# Designing a minibinder against a PilZ domain

How does a small protein grip a surface built largely of β-strands? Exposed backbone needs hydrogen-bond partners in the right register, while neighbouring side chains need a match in shape and polarity. Our target is a PilZ domain-containing protein from the Terrabacteria group.

Target sequence: MQISEIQIGAKIEVEVKYNGRNVSFRSQVVFIQDSSVIVNAITVDEQTLGFSENCQINFLYIVDGKVFAWENVTVKLIKYEGKLYHLIVLSGEGIPYNRRNSYRMYIGEDMPLYINTPNGSSAINVLVKDISENGVAFITKDDLSINRTFRLKLKDSNNRFITLSGIIIRKEYLEHLQSYLYGCRFNENNSTLGRYIAQRQIELLRKKSSSPMLSQNRTRHTLRQKPNRHN

Starting binder, 79 residues: MLSIITVKLEDDKLIIRIIDEDGNETEAIIEGVSFDDDDNIILRPSKIDGAEDQRVFLPNGSFVIIKDGIIYNSEDLEE

Co-folded model of the target and the binder:
Amino acid sequence: MQISEIQIGAKIEVEVKYNGRNVSFRSQVVFIQDSSVIVNAITVDEQTLGFSENCQINFLYIVDGKVFAWENVTVKLIKYEGKLYHLIVLSGEGIPYNRRNSYRMYIGEDMPLYINTPNGSSAINVLVKDISENGVAFITKDDLSINRTFRLKLKDSNNRFITLSGIIIRKEYLEHLQSYLYGCRFNENNSTLGRYIAQRQIELLRKKSSSPMLSQNRTRHTLRQKPNRHN
Amino acid sequence: MLSIITVKLEDDKLIIRIIDEDGNETEAIIEGVSFDDDDNIILRPSKIDGAEDQRVFLPNGSFVIIKDGIIYNSEDLEE
């Protein structure tokens, strides 16, 4: 993909790599000039981001469910007519970028989600729809921002907690529920979460085979369920 | 005319360059920068004129905070 094919208003992500980890932040294209793309100022938890010159940064252009990447870009905070933006210097062509897909487990449970404020952590009650090794979807009436960070605590089969940190990357208003559906990415690879998901699936199978009275042990998911990849 | 702020980590120095709308360049150098066992940056709070408030990522995934013309490590502002 050529730089000249990038559209104003298009969705983008800035992906920062460090110590084998990836963290992504979303913005939108405001202007394109030569080899530079100007985007809305990238903020996280309402704080403007800066990037040191030594950071490993990728620019991800998102169009029609496809992702194109420019690697090792320069990102600078700029100010124009009193307003902040990020200027992103690209070189070469955008290369098709495949993201790893992970099995999604349906949850359907209310959970406290922890968000950071200037005065500490705040908890809100959300309906967790589904979860995977790399993300979670949840529903709440609360109006949260894209690029809001959060923590989620999951209870495993041994009553131990797994703490997951992540960031909101998608937001959709569901008119008939008068609530928002949020799509989120976890900050890092969650092999512990993958093991948790696998163990929960095994426990559900054991419970079904050892419990002939299904009406008393309400199953949340049907026997149709073979692990499949969810998008 | 654009103003640009750049941050560079070089050995034990944090180098901040500000290019204003007129192209004037100012530079602040914070010396004696180190990292703790958890890779959090250790620095003395320092004044940097003309810098915009921001959270700046460093290559190791830690960050510094610029607020009201002063640069801090992240722990100094999380009270």

All structures and outcomes here are computed, so even plausible binding effects remain unmeasured predictions.

Initially, binder strand 1 runs alongside target K76–Y80 and S52–N54, while binder strand 6 pairs with target T48–S52. Substitutions are always in the binder, and each variant is built on and compared with the running best.

## 1. R55->W + N60->L

Problem: What do hydrophobic replacements in strand 6 and the following loop do?

Solution: They are predicted to diminish binding sharply, leaving no reliable pose. Originally, binder R55 makes backbone hydrogen bonds with target T48 and G50, and binder N60 bonds to the backbone of target N19. Leucine's side chain cannot hydrogen-bond, though tryptophan's bulk could also matter.

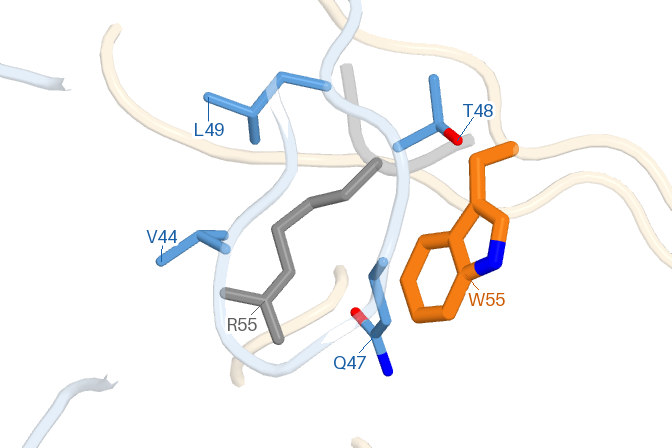
R55->W on the earlier pose near target Q47, T48 and L49, with the old side chain gray, the new one orange and target residues blue. The close-ups each come from a single predicted structure, whose polar contacts are dashed; the description keeps to bonds found in a majority of the models.

## 2. R55->A + N60->A

Problem: What if both positions become alanine?

Solution: Predicted affinity falls steeply, and no dependable complex emerges. Bulk cannot explain this one. Both variants remove binder N60's amide, suggesting that its bond to target N19 matters, although both also remove the arginine.

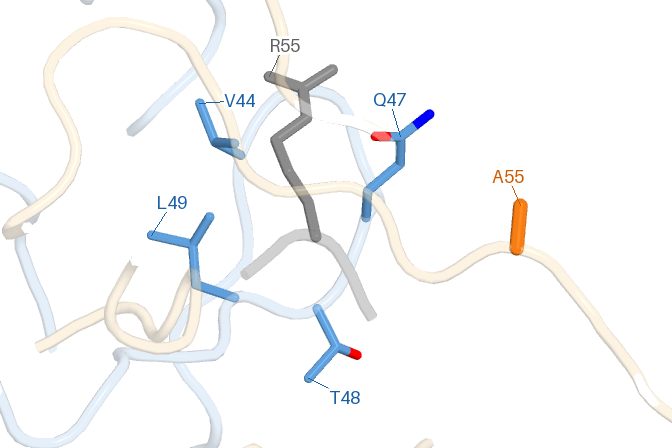
R55->A on the earlier pose, beside target V44, Q47 and T48.

## 3. L58->K + P59->Y

Problem: How do lysine and tyrosine fare where strand 6 becomes a loop?

Solution: The variant ranks far worse, and its placement is uncertain. Binder L58 only grazes target S52 and C55, while binder P59 rests against target N54. The leucine may support the binder's own fold, and the rigid proline may shape the loop.

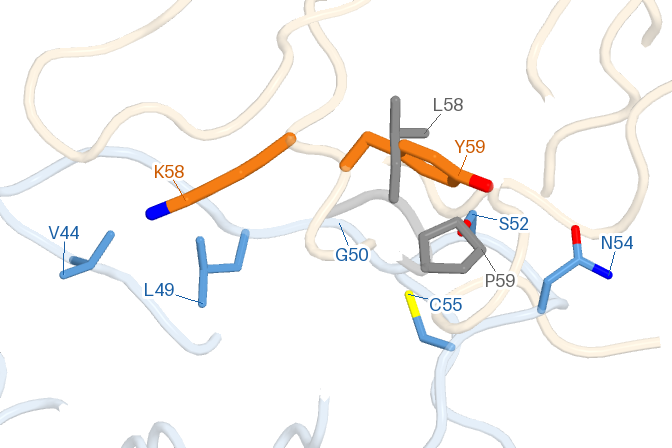
L58->K + P59->Y on the earlier pose, near target S52, N54 and C55.

## 4. V56->G + F57->W

Problem: What follows from shrinking one strand 6 residue and enlarging its neighbour?

Solution: This is a much poorer predicted binder, without a credible pose. In the running best, binder V56 lies against target G50 and F51, and binder F57 against target F25, L49 and F51. Glycine may loosen the strand, and tryptophan may overfill the hydrophobic patch.

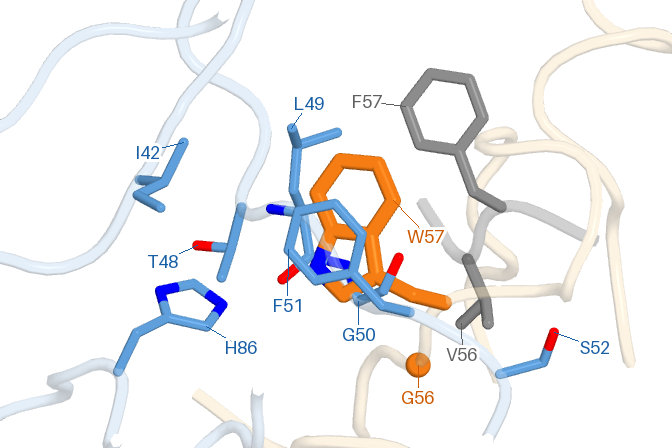
V56->G + F57->W on the earlier pose, with target L49, G50 and F51.

## 5. Q54->W + L58->M

Problem: How does strand 6 respond to tryptophan and methionine?

Solution: The pair is predicted to be strongly deleterious, and docking becomes unreliable. Binder Q54 normally sits against target T48 and L77, where a rigid double ring may not fit. Methionine is a milder change, but its share is unknown.

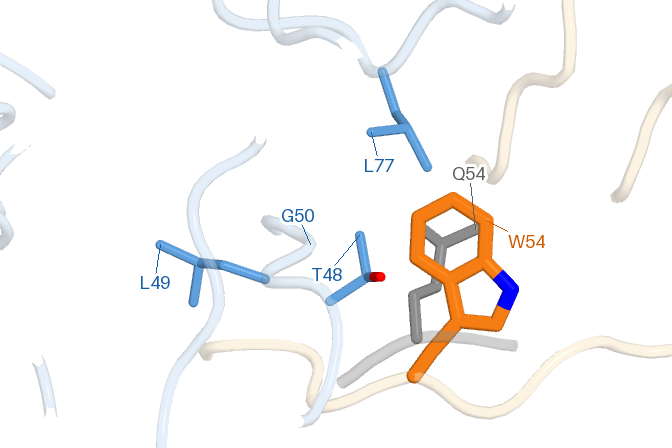
Q54->W beside target T48, L49 and L77.

## 6. L9->N + D53->L

Problem: What if strand 1 gains a polar residue and a loop loses a charge?

Solution: Predicted affinity drops greatly, and the binder settles elsewhere. Position 9 loses its backbone hydrogen bond to target N54, while position 53, formerly brushing target T48, now brushes target L127. These light contacts hardly explain the move.

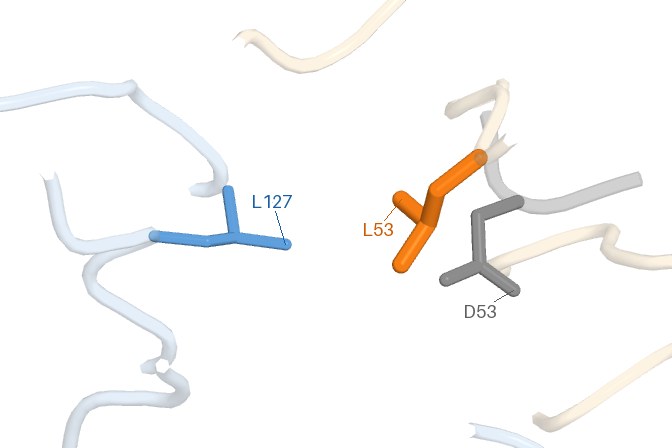
D53->L near target L127, with the old binder laid onto the new pose.

## 7. I4->A + L9->I

Problem: What do two aliphatic swaps in strand 1 achieve?

Solution: They are predicted to be neutral, so the running best stays. Binder I4 leans on target K76, whereas alanine only skims target L77 and I78. Binder I9 keeps no steady target contact, so the bond to target N54 appears dispensable here.

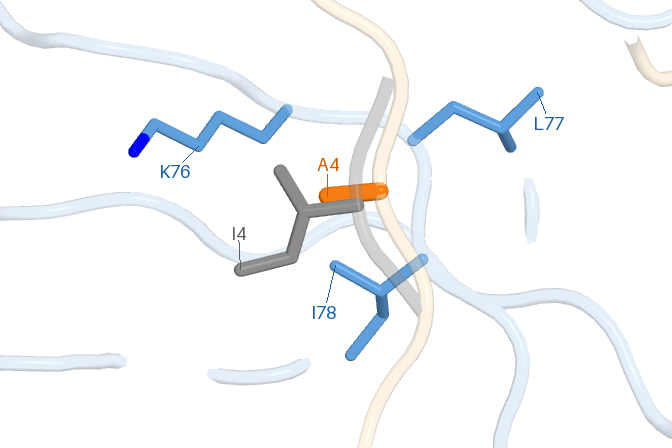
I4->A alongside target K76, L77 and I78.

## 8. V7->I + L9->P

Problem: And what of isoleucine and proline in the same strand?

Solution: The variant ranks worse. Binder I7 preserves valine's packing against target S52 and backbone bond with target E53. Binder P9 loses the bond to target N54, but so did isoleucine without penalty, so proline's distortion of the strand is a likelier explanation.

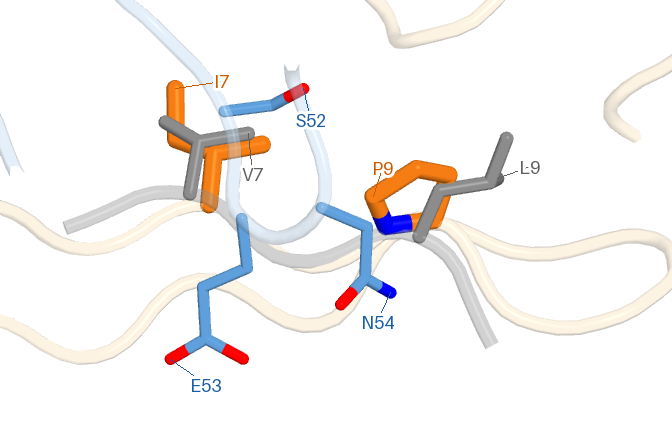
V7->I + L9->P beside target S52, E53 and N54.

## 9. L2->E + E52->I

Problem: What happens when strand 1 gains a glutamate and a loop loses one?

Solution: Predicted affinity is about unchanged, and neither substitution is kept. Binder E2 largely gives up leucine's packing on target I78 and Y80. Binder I52 forfeits a salt bridge with target K79, but still touches target K79 and L84 and adds L77. Elsewhere, binder M1 gains target Y80, binder F57 gains target V23, and binder I4 leaves target K76. Gains may offset losses.

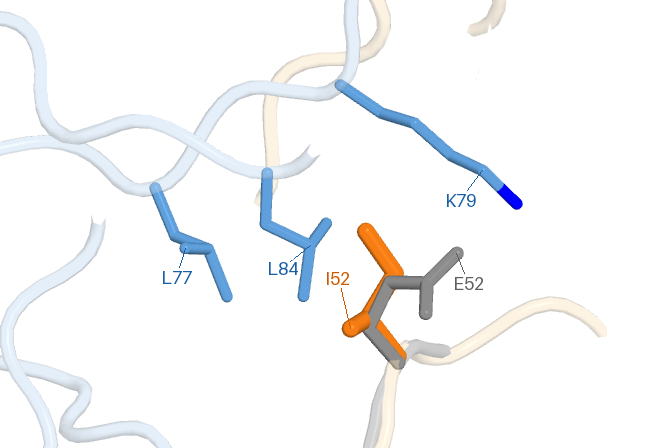
E52->I among target L77, K79 and L84.

## 10. L9->G + E52->Y

Problem: How do glycine in strand 1 and tyrosine in that loop compare?

Solution: They rank far worse, with no trustworthy pose. Earlier variants tolerate losing both the bond to target N54 and the salt bridge with target K79. Glycine's flexibility or tyrosine's size is therefore a more plausible cause.

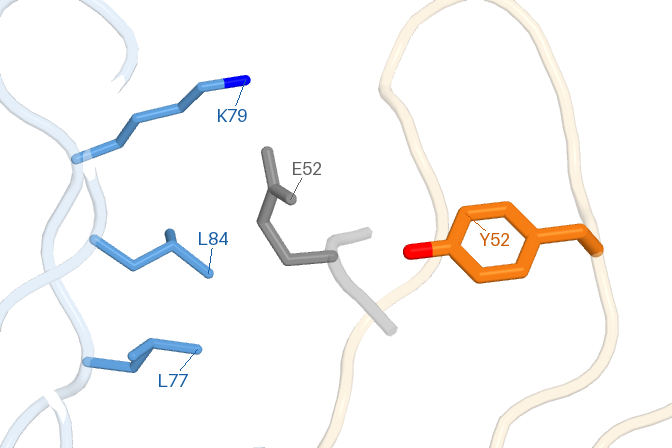
E52->Y on the earlier pose, near target L77, K79 and L84.

## 11. R55->Q + L58->A

Problem: What do two shorter side chains do to strand 6?

Solution: They are predicted to diminish binding severely, and the complex is poorly defined. Glutamine could in principle keep the backbone bonds to target T48 and G50. Binder L58 has now changed in three unfavourable variants despite scant target contact, hinting at a structural role.

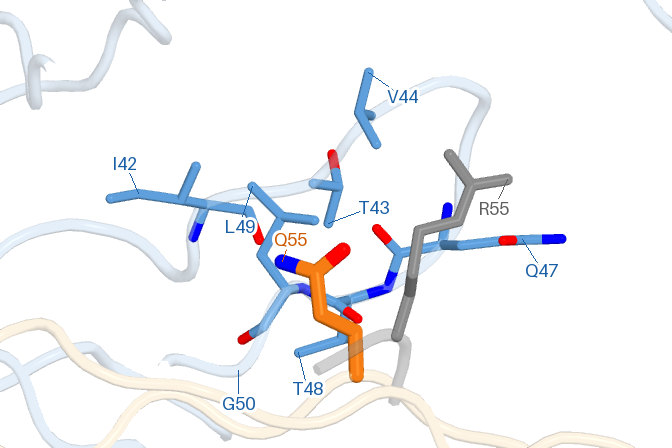
R55->Q on the earlier pose, with target Q47, T48 and G50.

## 12. L2->K + P59->Y

Problem: What if the loop tyrosine comes with a lysine in strand 1?

Solution: The result is a far poorer predicted binder that finds no convincing position. Binder L2 normally covers target I78 and Y80, and lysine might be repelled by target K79. P59->Y also recurs from variant 3, casting suspicion on replacing the proline beside target N54.

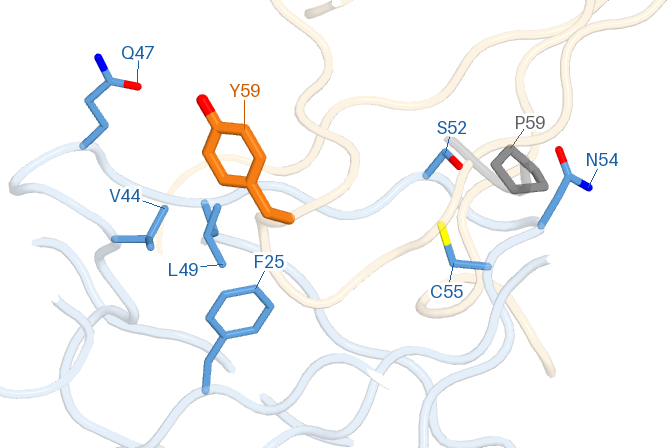
P59->Y on the earlier pose, near target S52, N54 and C55.

## 13. R55->A + Y72->M

Problem: How does alanine in strand 6 fare alongside methionine in strand 8?

Solution: The pair is predicted to boost binding and becomes the running best. Binder A55 keeps the backbone bonds with target T48 and G50 and now nestles against target Q47. Binder I5 gains a backbone bond with target L77. Position 72 has no steady target contact before or after, but could act through the fold, so credit cannot be divided. Since variant 2 also contains R55->A, N60->A now looks the likelier liability there.

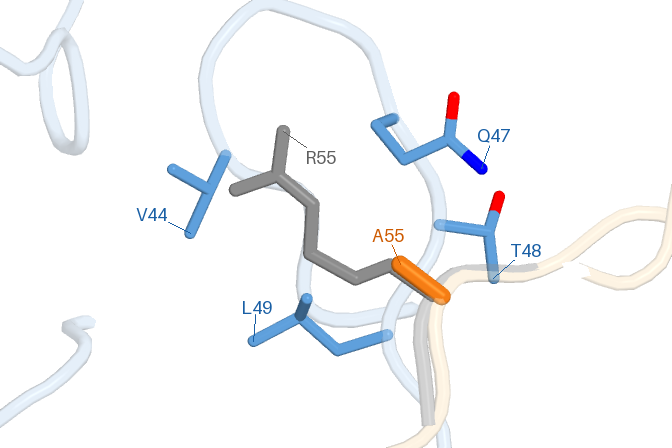
R55->A beside target V44, Q47 and T48.

## 14. L9->N + F57->L

Problem: What do asparagine in strand 1 and leucine in strand 6 bring?

Solution: Predicted affinity falls sharply. Binder F57 by now touches target V16, Y18, V23, F25 and F51; leucine retains the hydrogen bonds but packs against only V16 and F25. Binder N9 merely grazes target N54, binder E52 loses packing with target K79, and binder V56 with target S52. An underfilled patch is plausible, though L9->N also appears in unfavourable variant 6.

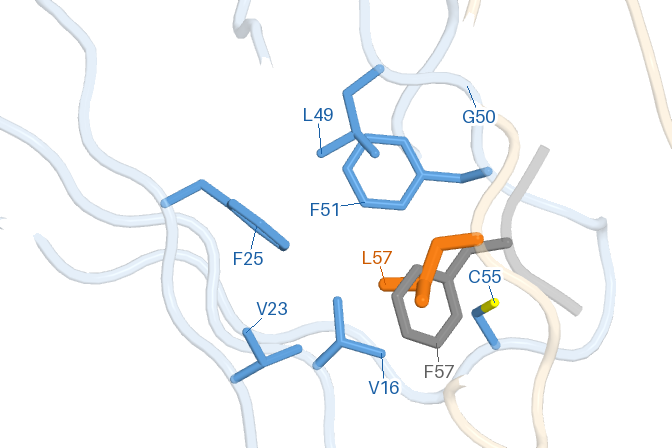
F57->L among target V16, V23, F25 and F51.

## 15. V56->T + L58->Y

Problem: What comes of adding two hydroxyl-bearing residues to strand 6?

Solution: The variant ranks much worse and docks differently. Binder V56 lies against target G50, F51 and S52, but threonine has no lasting contact, and binder Y58 just reaches target L205. Threonine resembles valine in shape, so its polarity or the loss of L58 may be responsible.

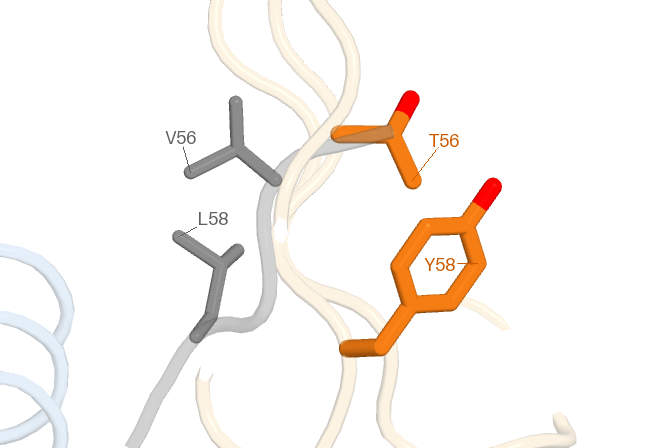
V56->T + L58->Y, with the old binder laid onto the new pose and no target residue close enough to draw.

## 16. L2->V + A55->Y

Problem: What if position 2 in strand 1 shrinks while position 55 in strand 6 grows?

Solution: This is predicted to be highly deleterious, with no settled pose. Valine may cover target I78 and Y80 less well than leucine. Tyrosine may crowd target Q47, as tryptophan might in variant 1, where flexible arginine can bend away.

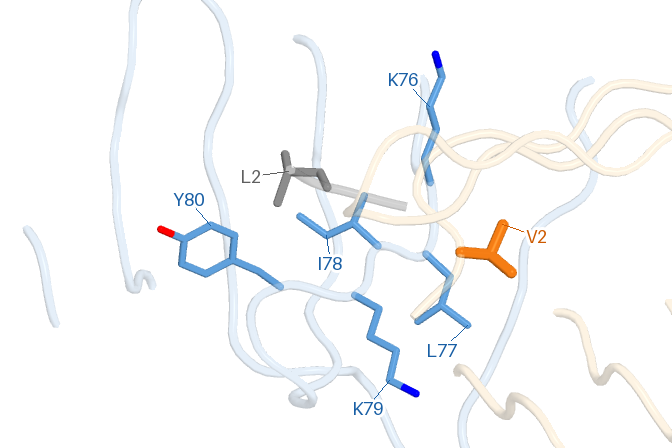
L2->V on the earlier pose, near target I78, K79 and Y80.

## 17. M1->N + S3->I

Problem: How does the binder respond to two substitutions at its N-terminus?

Solution: Predicted affinity rises, and both join R55->A + Y72->M in the running best. Binder M1 only brushes target K79 and Y80, whereas asparagine packs against Y80. Binder I3 retains serine's backbone bond with target K79, and its β-branched side chain may steady the strand. Either substitution could supply the gain.

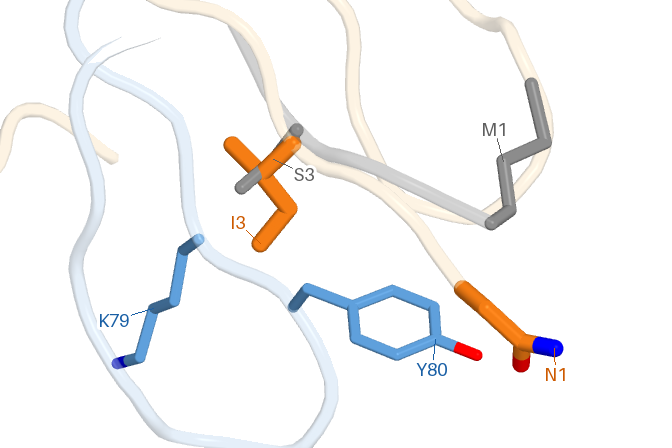
M1->N + S3->I beside target K79 and Y80.

## 18. F57->I + E78->L

Problem: What do isoleucine in strand 6 and leucine in the helix do?

Solution: The variant is a poorer predicted binder, and its pose shifts. Binder I57 keeps the hydrogen bonds and touches target V16, F51 and C55, but loses Y18, V23 and F25. Binder position 78 makes no steady target contact either way, so the missing aromatic ring is the likelier cause.

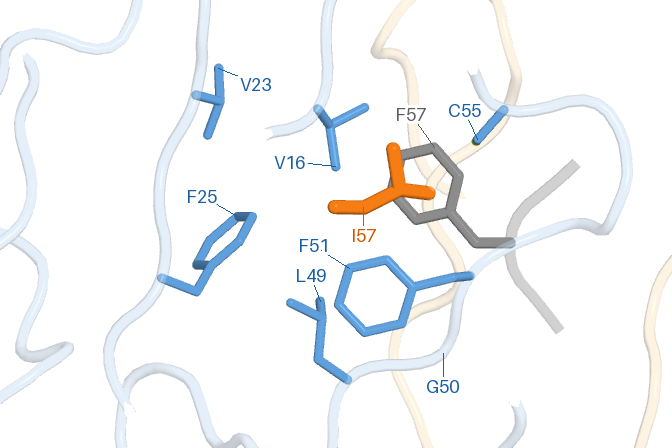
F57->I among target V16, F25, F51 and C55.

## What this target wants

The overall best is variant 17, carrying M1->N + S3->I + R55->A + Y72->M. It ranks far better than the start, with a confidently predicted interface.

Final sequence: NLIIITVKLEDDKLIIRIIDEDGNETEAIIEGVSFDDDDNIILRPSKIDGAEDQAVFLPNGSFVIIKDGIIMNSEDLEE

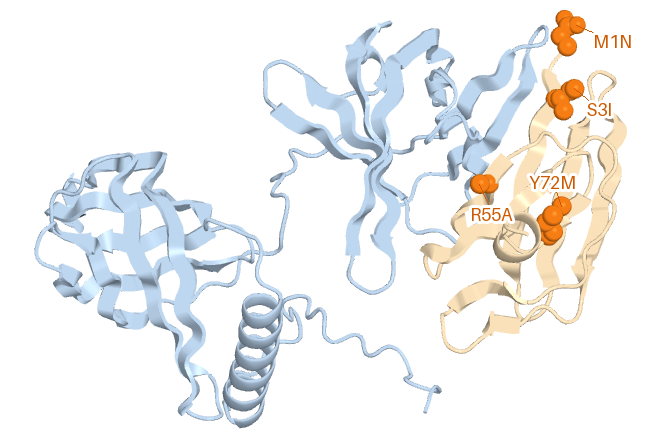
The final complex, with the target pale blue, the binder pale orange and side chains that differ from the start as orange spheres.

The predictions favor backbone pairing along two binder strands: I3, I5 and V7 with target K79, L77 and E53, and A55 and F57 with target T48, G50 and S52. They favor phenylalanine at binder 57 for the hydrophobic patch around target F25 and F51, valine at 56, and a small residue at 55. Near target Y80, the favored binder sequence is N1, L2 and I3.

Although never changed alone, binder Q54, L58, P59 and N60 look worth keeping, while positions 2, 4, 9 and 52 tolerate some substitutions. The predictions argue against large rings at binder 54, 55 and 59, aliphatic residues or tryptophan at 57, and glycine or proline substitutions within the pairing strands.